Shaping a nanobody against ferrous iron efflux protein F

The surface this nanobody covers is mostly the exposed side of one helix, together with the loop after it and part of a neighbouring helix. It belongs to ferrous iron efflux protein F from Enterobacteriaceae, and it offers a small hydrophobic patch bordered by polar and charged side chains. All structures and binding outcomes here are computed predictions, and none comes from an assay.

The target, possibly one domain of the full protein: MRRFSPLLDRALPDEERQDIITIVTAWPGIRGAHDLRTRQSGPTRFIQIHLEMEDNLPLVQAHVIADQVEQAILRRFPGSDVIIHQDPSSVVPAAQQGFFER

The starting nanobody: EVQLVESGGGLVQPGGSLRLSCAASGFTGSILALAWFRQAPGKEREGVSGILTVVDKTYYADSVKGRFTISSDNAKNTVYLQMNSLRPEDTAVYYCARIVNGRGGGYTEENAKYWGKGTLVTVSS

Backbone model:
């Protein structure tokens, strides 16, 4: 249980959550998305999502797509705090940290 | 209730032009993603063009690139397909559909929901 969330925060309505999914799936190069986490604290929406990138997508192009997706979400929900994770490349640093204990 | 109504179809000679319209009504908020599909007699329905209206991101099938232009007028909740340099193989019933599915791959039939009834385009001498 987060210190603040049960008292002040709530997930976005289903319609708004569906809008986020519709936005991210409109990009070629995105194979899917998962772990959409949303909350609203006062006037601010917090949106976090994992994008599943096409296997052979060059890293630079993947970053361009993720940035464009973020901008599209911000156009739909101005003032939101948006965090996008790119799977599975975002896992390697965490796995490396836990994997290489010395 | 979400409704999509196509218009602008008709008979045109090869090399001619038509403008299709898809008027959306009955939704709350913005229509985010809309695509045009077409089905020629005896063939499977295929994607033609799509648009993400919040940022005007567009997609075109290779067979129509350079000839067709998709656009939107968000104030009228309407998406247009300008079809130029028409060929007999463009003959089909054209449908608009709202894209709402969370499957990747963009503007595919699997991602389409809320279909219009279609408008017939015939390209013939």
């Amino acid at each position: 249980m987060r210190r603040f969330s049960p008292l002040l925060d709530r997930a976005l309505p289903d319609e708004e959550r569906q809008d986020i999914i519709t936005i991210v799936t409109a990009w070629p190069g995105i194979r899917g998305a998962h772990d959409l986490r949303t909350r609203q604290s006062g006037p601010t929406r917090f949106i976090q999502i994992h994008l599943e990138m096409e296997d052979n997508l060059p890293l630079v192009q993947a970053h361009v797509i993720a940035d464009q997706v973020e901008q599209a979400i911000l156009r739909r929900f101005p003032g939101s705090d948006v965090i996008i994770h790119q799977d599975p490349s975002s896992v390697v640093p965490a796995a490396q940290q836990g994997f290489f204990e010395r | 209730e979400v409704q999509l109504v196509e218009s602008g179809g008709g008979l045109v000679q090869p090399g001619g032009s038509l403008r299709l319209s898809c008027a959306a009504s009955g939704f709350t908020g913005s229509i985010l993603a809309l695509a045009w599909f077409r089905q020629a007699p005896g063939k499977e329905r295929e994607g033609v063009s799509g648009i993400l209206t919040v940022v005007d991101k567009t997609y075109y099938a290779d067979s129509v690139k350079g000839r067709f232009t998709i656009s939107s007028d968000n104030a009228k909740n309407t998406v247009y397909l300008q079809m130029n340099s028409l060929r007999p193989e463009d003959t089909a019933v054209y449908y608009c559909a709202r894209i709402v599915n969370g499957r990747g791959g963009g503007y595919t039939e699997e991602n389409a929901k809320y279909w219009g009834k279609g408008t017939l385009v015939t390209v013939s001498s």

Residues are numbered sequentially along each chain, without an antibody numbering scheme. At the start, the binder's CDR1 loop sets L32 against target D19, T22 and I23. In CDR2, L52 covers target I23, A26 and W27, while binder V54 and V55 reach the neighbouring helix around R75. CDR3 runs along the first helix, held largely by backbone hydrogen bonds.

Round 1 tries L32S+G102T+G106Q+Y107W. Besides L32, this replaces G102, which grazes target T25, G106, whose backbone bonds to that threonine, and Y107, which rests on target A26. Predicted affinity is about the same, so the starting design stays. In a shifted pose, S32 hydrogen-bonds to target D19 and T102 to target T25 and A26, while Q106 and W107 find no steady partner. The new polar bonds may roughly offset the lost packing.

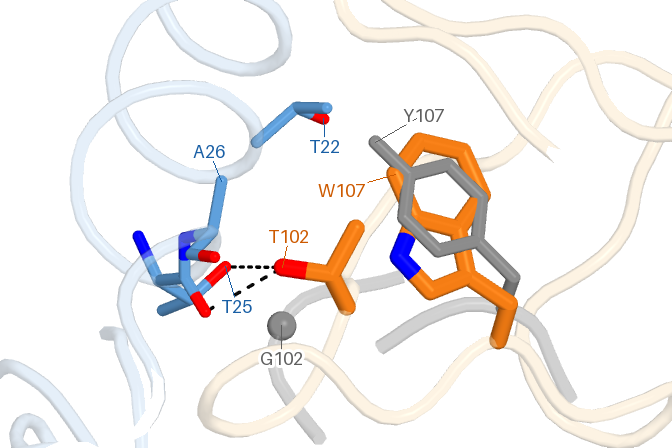
G102T and Y107W near target T22, T25 and A26, with the old binder laid onto the new pose, old side chains in gray, new ones in orange and target residues in blue. Here and below, any dashes link polar atoms that lie close in one sampled model; the text follows the consensus of the predictions, so the two can differ.

Round 2 makes V100I, where the valine uses its backbone to bond with target Q18 and T22. Predicted affinity is higher, and this becomes the best design so far. The pose adjusts, with I100 lying against target Q18 and binder N101 settling onto target T22. The extra carbon plausibly helps this stretch of CDR3 sit snugly on the helix.

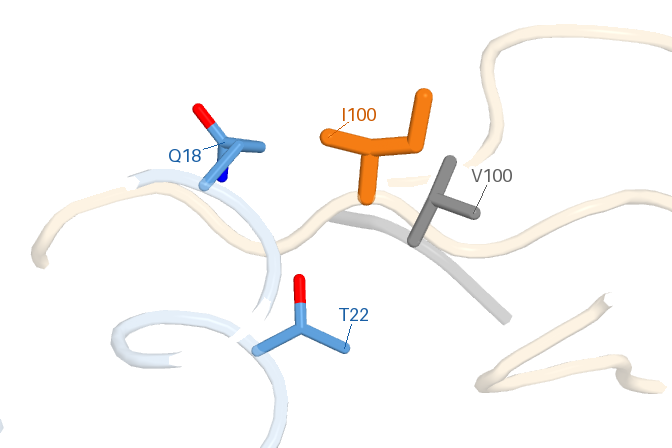
V100I beside target Q18 and T22.

Round 3 combines R98S+N101D+R103T+G105L. Binder N101 hydrogen-bonds to target T22 and T25, R103 forms a salt bridge with target E52, and R98 and G105 make only glancing contact. The variant is inferior by the score and is dropped. D101 now merely skims the two threonines, the salt bridge is gone, and I100 loses its packing against target Q18. Losing those polar links is a likely cause, though no single substitution can be blamed.

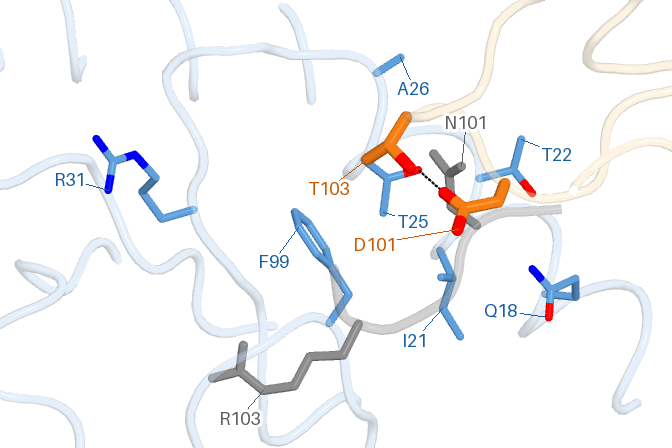
N101D and R103T among target residues including T22, T25 and A26.

In round 4, G105Y puts an aromatic ring where glycine only brushes target T25 and R31. The score is essentially level, and the glycine stays. Y105 lies across target T25, R31 and G32 and bonds to the backbone of target A33, but binder N101 loses its packing with target T22. The gains seem to be cancelled as the loop moves.

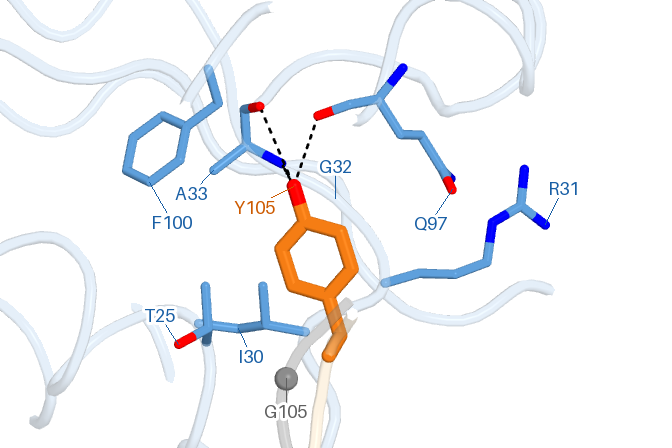
G105Y with target T25, R31, G32 and A33.

Round 5 tests L52R+I100V+G102A+G106L. L52 sits on the hydrophobic patch of target I23, A26 and W27, I100 meets target Q18, and both glycines lightly touch target T25. By the model, this variant is far less likely to bind, and it is discarded. It cannot be placed reliably on the target, so its contacts are unknown. A charged arginine on that patch is a reasonable suspect, but it is not tested alone.

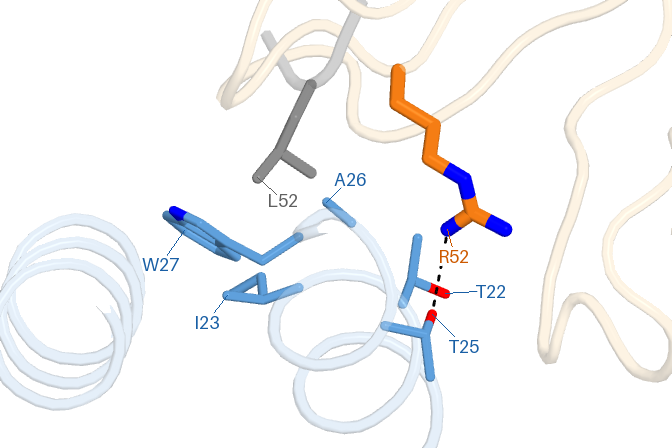
L52R with target I23, A26 and W27.

Round 6 rewrites CDR3 with G102A+G105F+G106L+Y107L. The three glycines make faint contact around target T25, as the tyrosine does with target A26. The result is superior by the score, and all four substitutions carry forward. A102 nestles against target T25 and bonds to it through its backbone, while the other three have no stable contact. The pose shifts, bringing binder T28 onto target E15 and R76 and pulling L52 off target I23 and W27. Replacing glycines may stiffen the loop helpfully, but the credit belongs to the group.

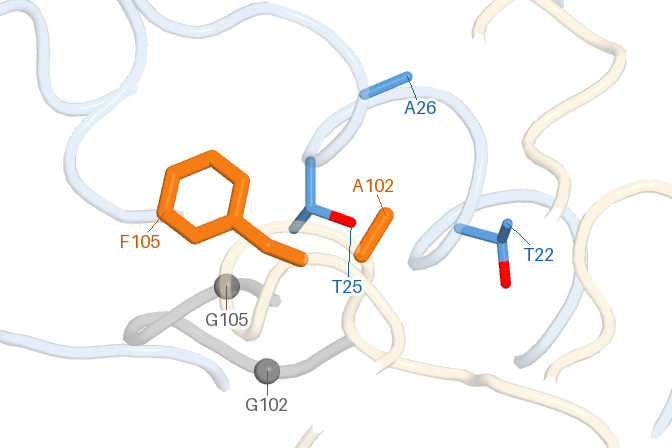
G102A and G105F near target T22, T25 and A26, with the old binder laid onto the new pose.

Round 7 brings I100R. The isoleucine now touches target Q18 and I21, with backbone bonds to target T22. Predicted affinity is much lower, so isoleucine stays. R100 still contacts target Q18 and T22, but binder T28 loses its hold on target E15, and L52 its packing on target A26. A long, charged side chain here may disturb the seating of the other loops.

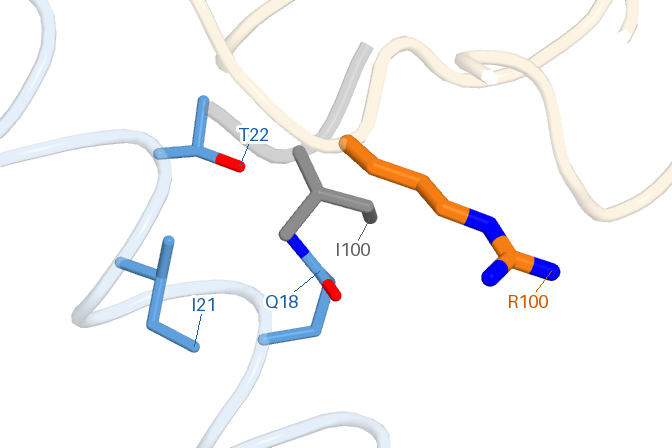
I100R beside target Q18, I21 and T22.

Round 8 turns to CDR1 with L32M, replacing the leucine that lies on target D19, T22 and I23. The model finds this design more likely to bind, making it the best design so far. M32 keeps those partners and also reaches target R76. Binder L52 returns to target I23 and W27, and V54 to target R75, while T28 lets go of target E15 and R76. Methionine, longer and more flexible, probably spans the two helices in a way that lets CDR2 settle.

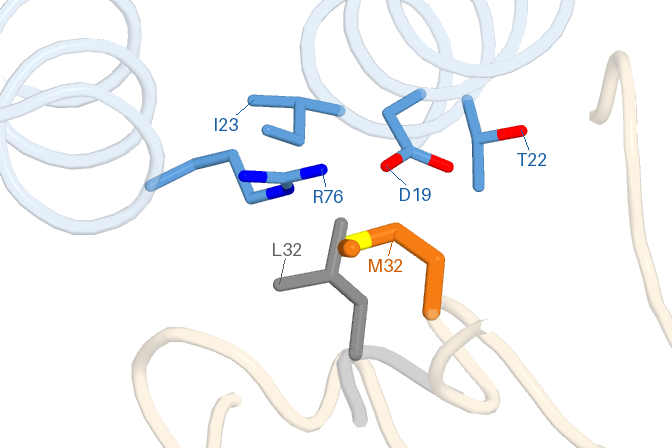
L32M with target D19, T22, I23 and R76.

Round 9 makes I99L, at a position that only grazes target T22. The variant is far inferior by the score and is set aside. L99 touches that threonine just as faintly, so its own contacts do not explain the drop. Despite some gains elsewhere, binder M32 loses target T22, and Y59 its bond to target A26. Isoleucine's branching close to the backbone may help shape CDR3.

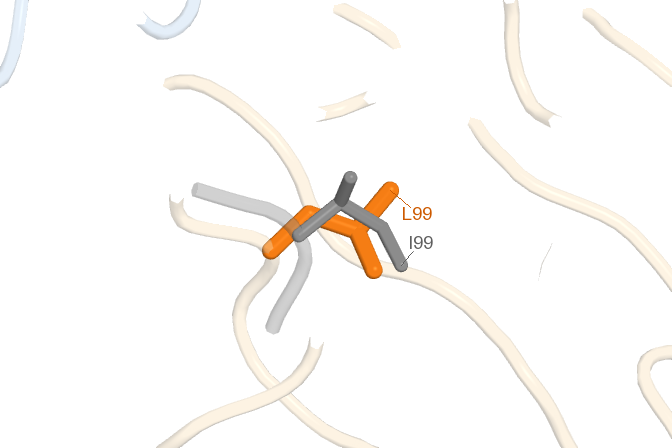
I99L, with no target residue close enough to be drawn.

In round 10, L52D replaces the leucine covering target I23, A26 and W27. Binding is far less likely, by the model, and leucine is retained. D52 is left skimming target T22, and in the altered pose binder V54 and V55 lose their packing on target R75. Burying a carboxylate against nonpolar groups is costly, which probably drives it off the patch.

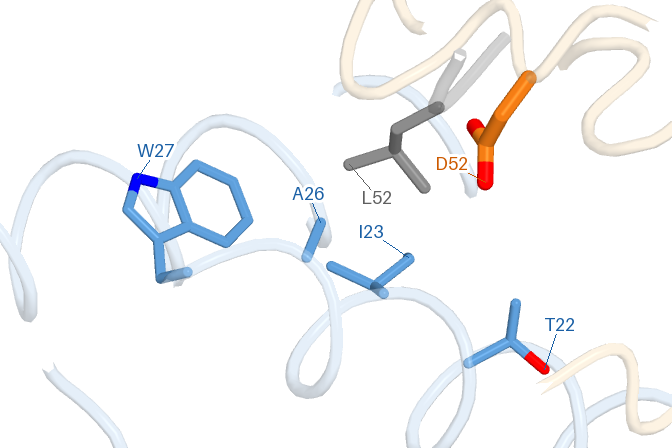
L52D with target T22, I23, A26 and W27.

Round 11 tries the reversal I100V, where isoleucine leans on target Q18 and makes backbone bonds to target T22. Predicted affinity hardly moves, and I100 remains. Valine makes the same contacts. The advantage of isoleucine in round 2 apparently depends on the surrounding sequence, which has since changed.

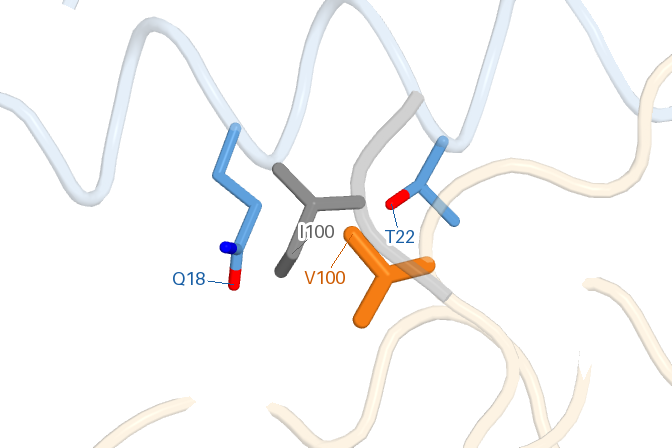
I100V beside target Q18 and T22.

Round 12 applies Y59W+R98T+I99N+A102T. Y59 rests on target A26 and bonds to its backbone, A102 bonds to target T25, and R98 and I99 brush target Q18 and T22 respectively. Predicted affinity is far lower, and none is kept. No dependable arrangement of the complex emerges. Round 9 makes the loss of I99 a candidate cause, though any of the four could contribute.

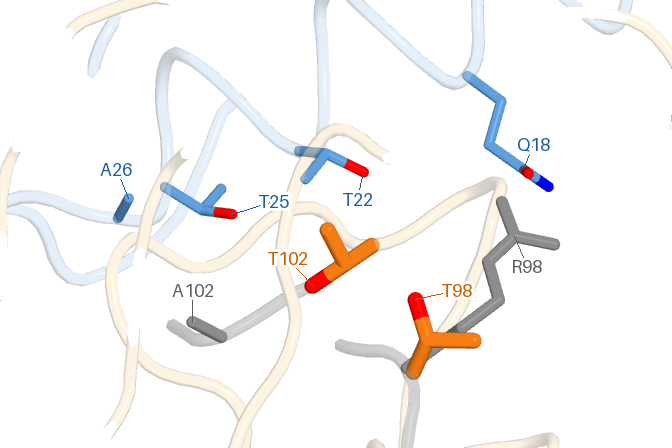
A102T and R98T near target Q18, T22, T25 and A26, with the variant laid onto the earlier design's pose.

Round 13 tests K57F, where the lysine lies against target W27. By the score it is much inferior, so lysine stays. F57 contacts target A26 and W27, but the binder moves: M32 loses target D19 and T22, L52 loses target I23, and binder I31 slides onto the helix. The rigid ring seems to win its place at the expense of more valuable packing.

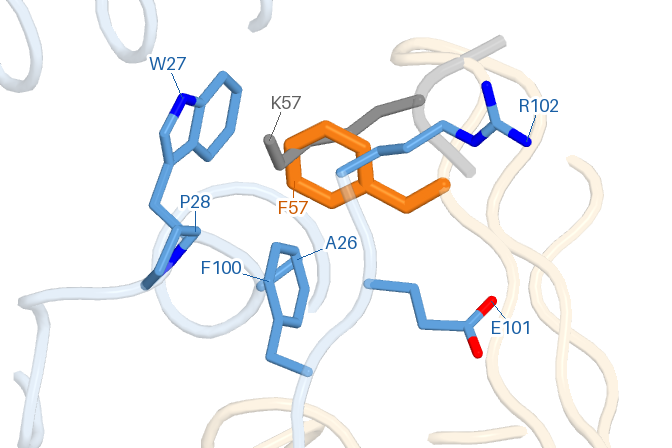
K57F with target A26, W27 and P28.

Round 14 makes K57T, shortening the same side chain beside target W27. Predicted affinity is lower, and the substitution is rejected. T57 has no lasting contact, and binder L52 slips off target I23 and W27. Together, the two replacements suggest that lysine suits this spot because its chain is both long enough to reach the tryptophan and flexible enough to fit.

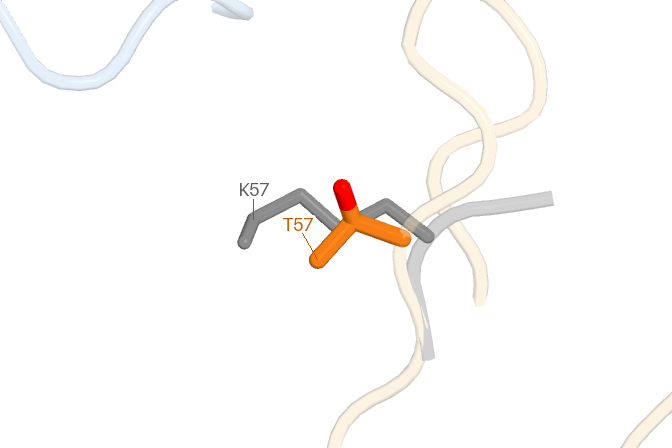
K57T, with the old binder laid onto the new pose and no target residue near enough to be drawn.

In round 15, Y59V removes the ring that covers target A26 and the hydrogen bond to that residue's backbone. The model rates the variant less likely to bind, and tyrosine stays. V59 makes no steady contact, while binder V55 loses target R75 and F105 loses target R31. Valine is probably too short, and it has no hydroxyl to offer.

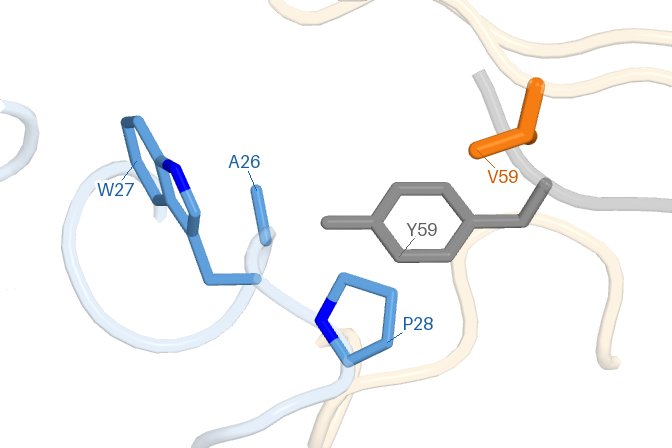
Y59V near target A26, W27 and P28.

Round 16 introduces G104E at a glycine that bonds, backbone to backbone, with target T25. It is inferior by the score and is not carried forward. E104 loses that bond, and the shifted pose costs binder M32 and L52 some of their packing. Glycine may allow a bend in the loop that glutamate cannot easily adopt.

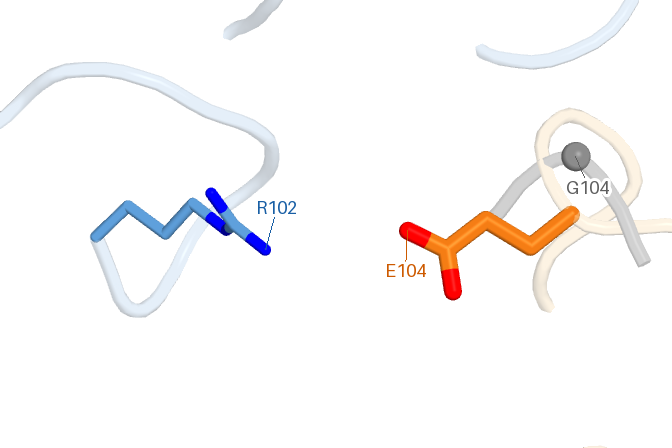
G104E near target R102, with the old binder laid onto the new pose.

Round 17 tries N101S, where asparagine sits against target I21. Predicted affinity comes out lower, so asparagine is kept. S101 only grazes target I21, T25 and F99, and binder F105 loses its contact with target R31. Serine is likely too small to fill the space beside the helix.

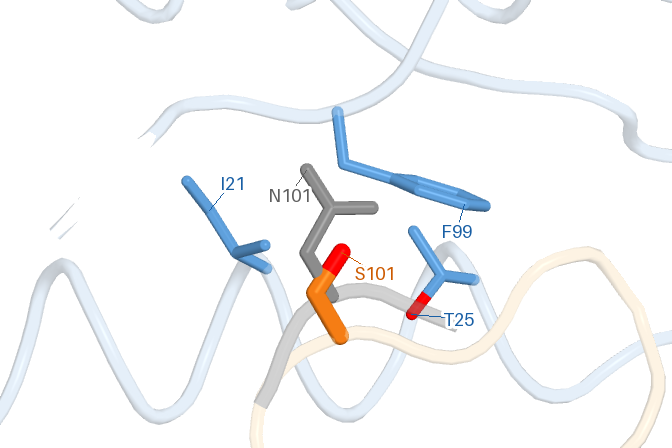
N101S with target I21, T25 and F99.

The best design overall is the one from round 8, carrying L32M+V100I+G102A+G105F+G106L+Y107L. Its predicted affinity is far higher than that of the starting nanobody, and its interface is modelled with confidence.

Its sequence: EVQLVESGGGLVQPGGSLRLSCAASGFTGSIMALAWFRQAPGKEREGVSGILTVVDKTYYADSVKGRFTISSDNAKNTVYLQMNSLRPEDTAVYYCARIINARGFLLTEENAKYWGKGTLVTVSS

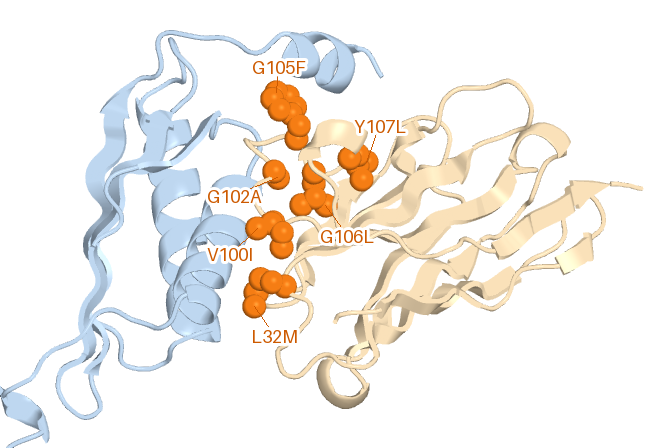
The whole final complex, with the target in pale blue, the binder in pale orange and side chains that differ from the start as orange spheres.

Against this target, the predictions favor nonpolar cover for target I23, A26 and W27. On the binder, that means leucine at 52, a flexible methionine at 32 reaching across to target R76, lysine at 57 along the tryptophan, and tyrosine at 59 bonding to the backbone of target A26. Binder V54 and V55 extend this cover to the neighbouring helix, though neither is varied.

In CDR3, the predictions favor a loop whose backbone can bond to target T22 and T25: isoleucine at 99, isoleucine or valine at 100, asparagine at 101 and glycine at 104. Binder A102, F105 and L106 end up contacting target T25, R31 and A26 respectively, but are supported only as a group with L107. The model disfavors aspartate at 52, arginine at 100, glutamate at 104, a phenyl ring at 57, shorter side chains at 57, 59 and 101, and even leucine at 99. New contacts at one position are best weighed against the packing they displace elsewhere.